# Minibinder design against a DUF6471 domain-containing protein

Target, a DUF6471 domain-containing protein from Alphaproteobacteria (possibly one domain of it): MAIVSDMVTIVTMEDAMSDLSKWEGQAKALLKSELKRRGVTYGQLVEKLETVGVSESEPNVRNKLSRGKFTAAFMMACLEAIDARELRL

Starting binder, 90 residues: QIIPLDFNPKIYEEIDASQALLALTLFVRFFRRARRELRRRGISRRRSRRILRRAGRRAARRIARALGNPAIADFLAPFQEQFLEEIEND

Backbone model:
Amino acid sequence: MAIVSDMVTIVTMEDAMSDLSKWEGQAKALLKSELKRRGVTYGQLVEKLETVGVSESEPNVRNKLSRGKFTAAFMMACLEAIDARELRL
Amino acid sequence: QIIPLDFNPKIYEEIDASQALLALTLFVRFFRRARRELRRRGISRRRSRRILRRAGRRAARRIARALGNPAIADFLAPFQEQFLEEIEND
């Protein structure tokens, strides 16, 4: 359907040129807000990551959450480790 | 928008979290706008799911091209199926 095809184009054009620095900020904010909501410290997060098979040091976790530069795999592992079943966008 | 999580970690190793969030935000906006338009036109829920399945695959590929990362299309695929299932629950 041509109108739905036009919507595909519009959506990709609106945000395709977004600065990834902005989205690094969004990624770290997402994790920080979920940790705060659950009262989970970075030290506790490191312990919880071990339960899902991810080995991290607390300094590395602090660095990743400060910069917002991490893989989707790390983000999902953190969310799984703290039992976050949903993303808030 | 709240998105339930069910993930396959291999694909996620090839994507930055920033790219994943941007891609998912664009994908959600696509489904919301397209669903709204199909409802306005009186298109049945069943026909809308069929149309959006095809258009969703096209949107995922276009987002992946725009971000320069083909793994993003595979990352979006399970979320597409969640959105299609939710059409029954507007």

The binder's N-terminal strand pairs with the target's strand at E86–L89. Binder helix 1 and nearby loops meet target F70–E80, while helices 2 and 3 lie against target I3–L30. All structures and outcomes here are computed predictions, not assay results.

## 1. Position 18

The edit is S to Q at position 18, where the helix 2 serine touches target W23 and E24. The modeled complex suggests that this loosens binding versus the running best, the starting design.

Glutamine keeps those neighbors, but binder L21 loses target Q26. A longer side chain may crowd this spot.

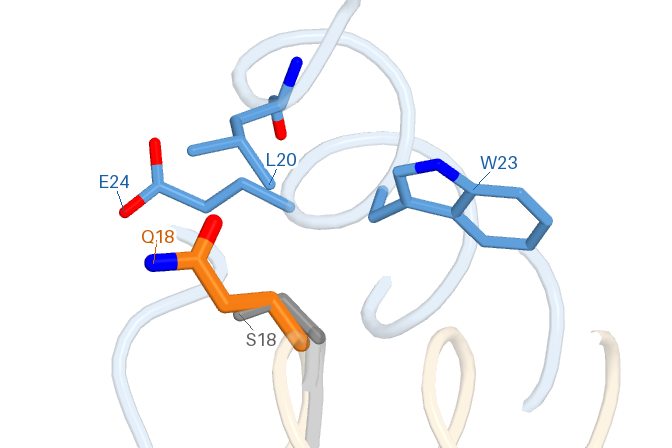
S to Q at position 18 near target W23 and E24, with the old side chain gray, the new one orange and target residues blue. Dashes in these pictures mark polar contacts in a single prediction; the text goes by what most predictions agree on, which may be fewer bonds.

## 2. Positions 7, 17 and 62

The edits are F to M at position 7, A to Q at 17 and R to V at 62. Loop residue F7 touches target M76 and E80, A17 (helix 2) meets F70 and M75, and R62 (helix 3) meets V8 and hydrogen-bonds to T12. This candidate is likely to bind far less avidly than the running best.

No reliable pose emerges, and the separate effects are unknown.

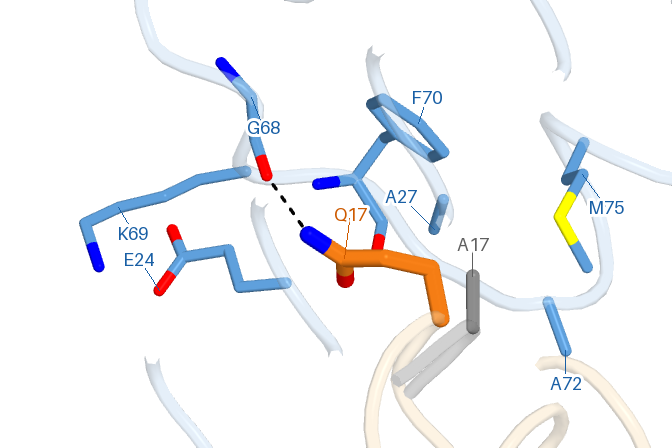
A to Q at position 17, with target F70, A72 and M75.

## 3. Position 1

The edit is Q to V at position 1, whose backbone hydrogen-bonds to target L89. Given this edit, the model expects improved binding, and it carries forward.

The pairing shifts: binder V1 bonds to and packs against target L87, while binder I3 moves to target R85. Valine's preference for strands may help.

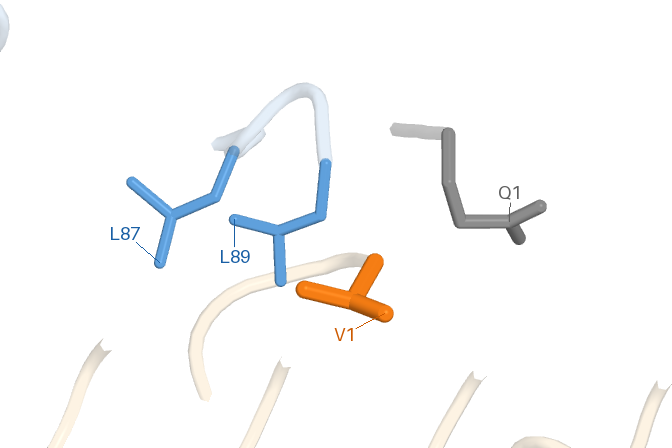
Q to V at position 1 near target L87 and L89, with the old binder laid onto the new pose.

## 4. Positions 16 and 33

The edits are D to W at position 16 and R to M at 33. Loop residue D16 grazes target F70–A72, and R33 (helix 2) forms a salt bridge with target E14. Predicted binding strength seems level with the running best, which stays.

Tryptophan rests on target K69 and F70, and methionine on M7 and V11. This packing may offset the lost salt bridge.

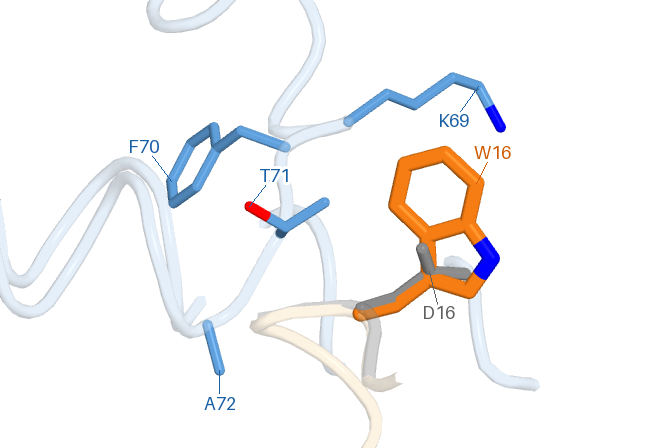
D to W at position 16, with target K69 and F70.

## 5. Positions 9 and 28

The edits are P to R at position 9 and V to I at 28. Loop residue P9 brushes target A73, and V28 (helix 2) scarcely reaches target L89. The predicted verdict is stabilizing for binding, and both carry forward.

Arginine finds no lasting partner, isoleucine packs against target L89, and the strand resumes its original pairing. The extra nonpolar reach may help, but neither edit is tested alone.

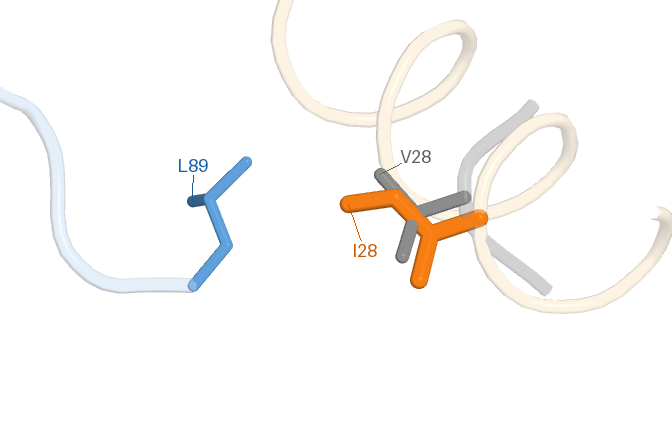
V to I at position 28, with target L89.

## 6. Positions 5, 24 and 51

The edits are L to R at position 5, L to Q at 24 and I to V at 51. Loop residue L5 nestles among target M76, L79 and R85–L87, L24 (helix 2) touches L89, and I51 (helix 3) touches M1. What follows in the model is impaired binding, so the running best stays.

Arginine loses its hold, glutamine only skims target L89, and valine touches target M1 and V4. Polar groups probably suit the leucines' greasy surroundings poorly.

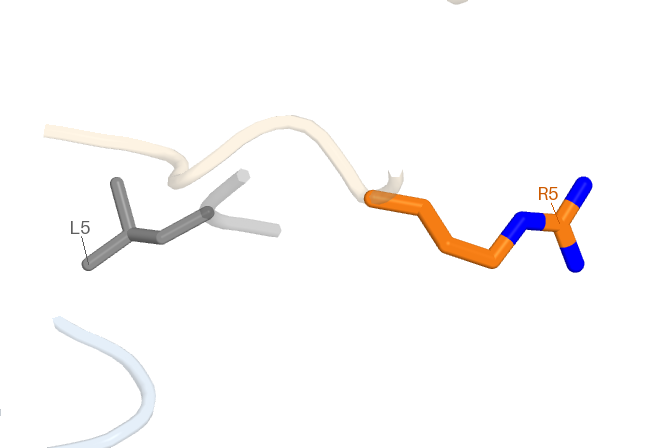
L to R at position 5, with the old binder laid onto the new pose and no target residue close enough to draw.

## 7. Positions 28 and 55

The edits are I to M at position 28, which touches target L89, and A to E at 55 (helix 3), which touches target V4. The modeled complex suggests no real change in binding, so neither is kept.

Methionine lets go of target L89, glutamate hydrogen-bonds to target S5, and the strand pairing shifts. These effects may cancel.

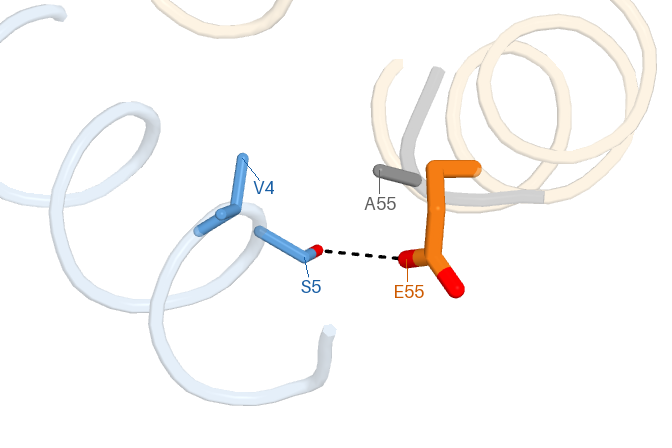
A to E at position 55, with target V4 and S5.

## 8. Position 3

The edit is I to L at position 3. This strand residue bonds through its backbone to target L87 and packs against L89. The candidate is likely to bind about as well as the running best, which stays.

Leucine pairs with target R85 and takes over M76 and L79 from binder L5. One hydrophobic residue apparently substitutes for another.

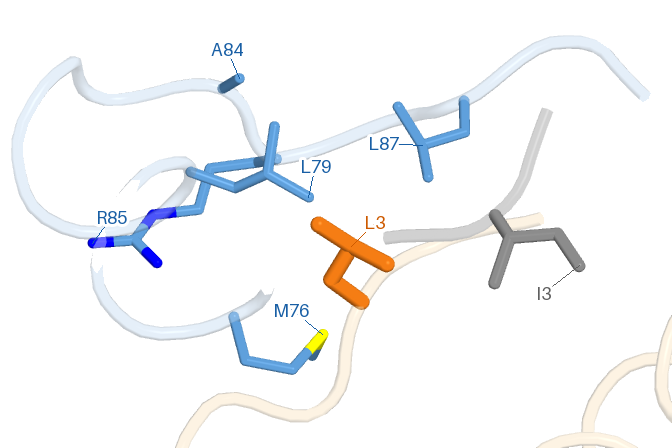
I to L at position 3 near target M76, L79 and L87, with the old binder laid onto the new pose.

## 9. Position 33

The edit is R to H at position 33, where arginine now lies against target M7. Given this edit, the model expects essentially unaltered binding, and it is not kept.

Histidine makes no stable contact, suggesting that arginine contributes little here.

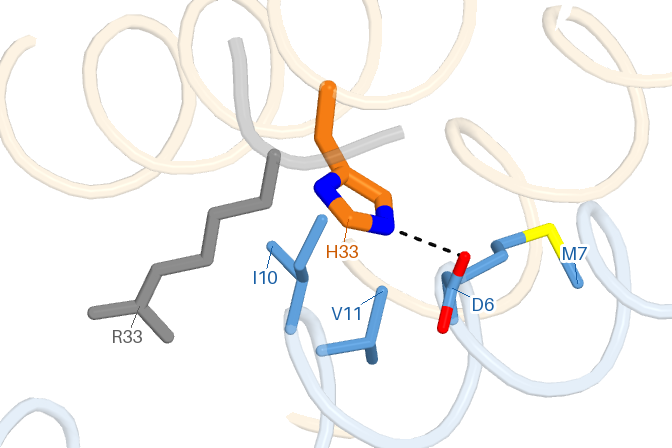
R to H at position 33, with target M7, I10 and V11.

## 10. Positions 3 and 18

The edits are I to N at position 3, beside target L87 and L89, and S to Y at 18, beside target W23 and E24. Predicted binding strength seems far lower than for the running best, which stays.

Asparagine merely grazes target R85, and binder V1 loses its backbone bond to target L89. Tyrosine adds target L20 to its neighbors. A loosened strand, crowding at position 18, or both could be responsible.

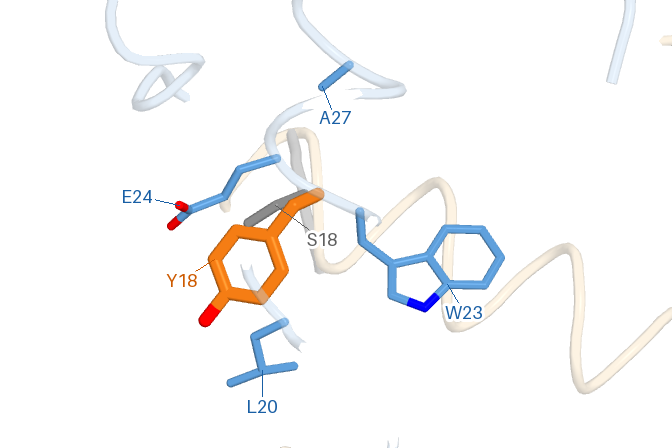
S to Y at position 18, with target L20, W23 and E24.

## 11. Positions 4, 22 and 33

The edits are P to R at position 4, L to R at 22 and R to L at 33. Strand residue P4 skims target R85 and E86, L22 (helix 2) touches W23, and R33 touches M7. The predicted verdict is stabilizing for binding, and all three carry forward.

Binder R4 remains peripheral, and L33 keeps target M7. Binder R22 retains target W23 and adds a salt bridge to D15. Arginine's long stem and charged tip plausibly suit this aromatic and acidic pair, though the gain belongs to the edits jointly.

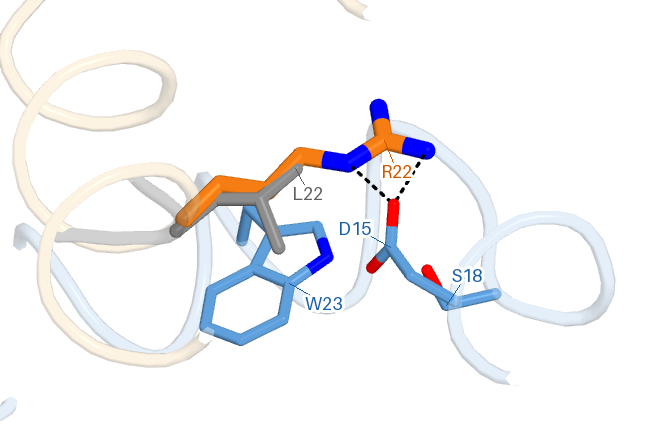
L to R at position 22, with target D15 and W23.

## 12. Position 58

The edit is R to E at position 58, where the helix 3 arginine hydrogen-bonds to target S5. What follows in the model is no net effect on binding, so the running best stays.

Glutamate rests against target V4 instead. The hydrogen bond and positive charge both appear dispensable.

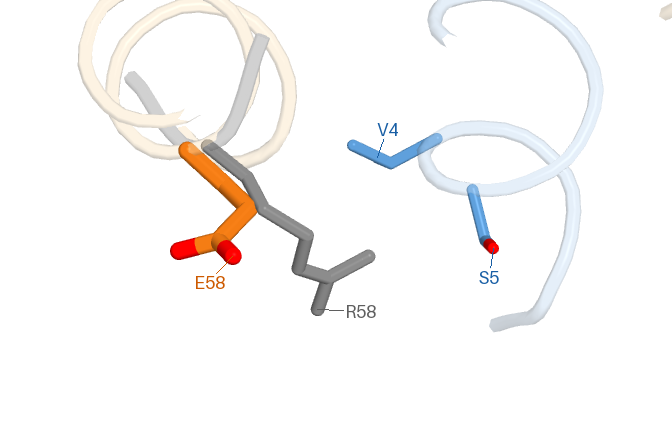
R to E at position 58, with target V4 and S5.

## 13. Positions 34, 66 and 75

The edits are A to G at position 34, A to L at 66 and F to L at 75. Binder A34 (helix 2) touches target V4, A66 (helix 3) touches T12, and F75 (helix 4) has no regular target partner. The modeled complex suggests looser binding, so none is kept.

Glycine loses target V4, L66 stays on target T12, and L75 remains off the interface. Glycine may weaken the helix, or the leucines may disturb packing.

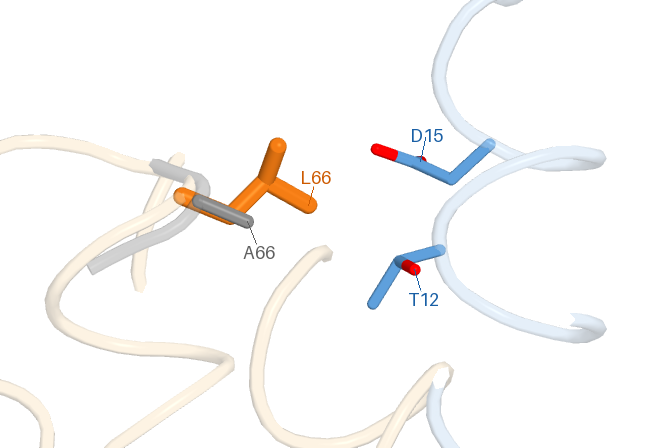
A to L at position 66, with target T12 and D15.

## 14. Positions 13, 15 and 33

The edits are E to Y at position 13, I to R at 15 and L to N at 33. Binder E13 (helix 1) brushes target T71 and A73, loop residue I15 bonds through its backbone to A72, and L33 touches M7. This candidate is likely to bind far less avidly than the running best, which stays.

Binder Y13 takes over Y12's contact with target A72 and backbone bond to A73. Arginine keeps its backbone bond, while asparagine hardly reaches target M7. Rearrangement around helix 1 may explain the drop.

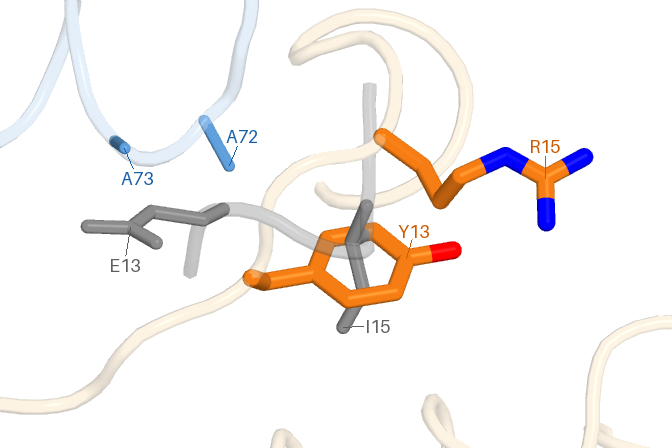
E to Y at position 13 and I to R at 15, with target A72 and A73.

## 15. Positions 2, 12 and 66

The edits are I to K at position 2, Y to M at 12 and A to N at 66. Strand residue I2 touches target E86 and R88, Y12 (helix 1) covers A72, A73 and M76, and A66 touches T12. Given these edits, the model expects greatly diminished binding, and none is kept.

Lysine only skims the target strand, and binder F7 loses target L79 and E80. Methionine keeps tyrosine's partners, and asparagine hydrogen-bonds to target T12. Lost packing may matter, but the contacts do not fully explain so large a drop.

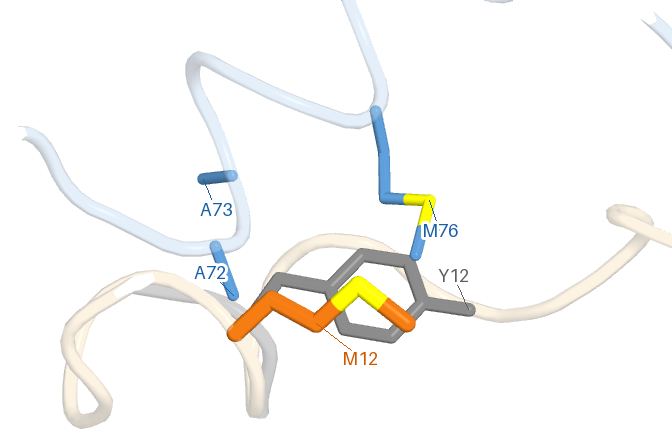
Y to M at position 12, with target A72, A73 and M76.

## 16. Position 55

The edit is A to G at position 55, now only lightly touching target V4. Predicted binding strength seems level with the running best, which stays.

Glycine is similarly marginal, so the methyl group probably adds little.

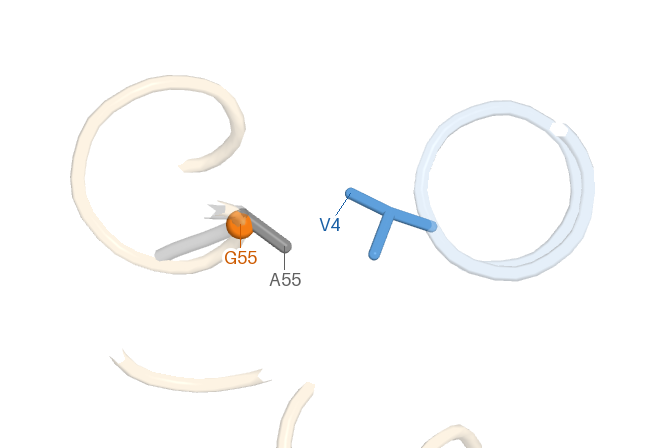
A to G at position 55, with target V4.

## 17. Position 3

The edit is again I to L at position 3, beside target L87 and L89. The predicted verdict is neutral for binding, and it is not kept.

This time leucine preserves the backbone bond to target L87 but loses the packing on L89, a loss that appears tolerable.

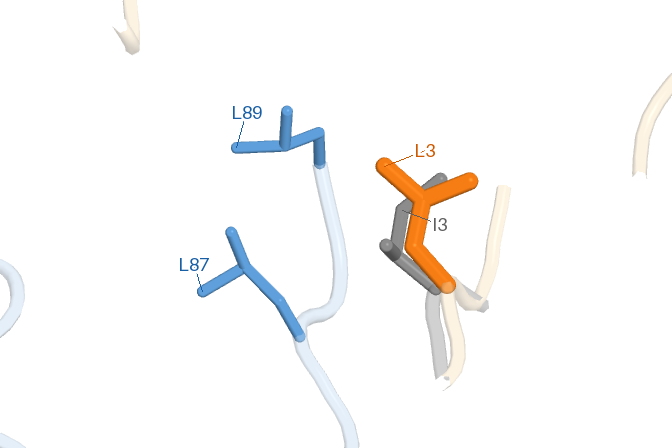
I to L at position 3, with target L87 and L89.

## The best design and what the target wants

The best design is candidate 11: VIIRLDFNRKIYEEIDASQALRALTLFIRFFRLARRELRRRGISRRRSRRILRRAGRRAARRIARALGNPAIADFLAPFQEQFLEEIEND

It carries binder V1, R4, R9, R22, I28 and L33, and is predicted to bind far better than the start, with a confidently modeled interface.

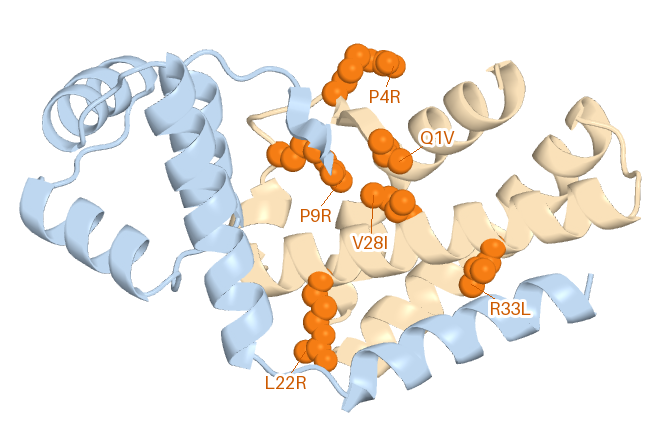
The final complex, target pale blue and binder pale orange, with side chains that differ from the start as orange spheres.

The predictions favor a binder strand paired with target L87–L89, with valine at binder position 1 and isoleucine or leucine at 3. Hydrophobic binder residues I2, L5, F7, Y12 and L24 cover that strand and the patch around target M76 and L79. Replacing them appears risky, though each is changed only alongside other edits.

On binder helix 2, the predictions favor small residues at 17 and 18, with the clearer evidence at 18. Arginine at 22 suits target D15 and W23. Binder L21, L26 and F30 supply nonpolar packing against the target's first helices, although no edit tests them. Binder positions 55 and 58 seem tolerant, and 33 needs no positive charge.

The predictions argue against bulk at binder position 18 and, less certainly, against polar side chains at 2, 3, 5 and 24 or reshaping positions 12–15.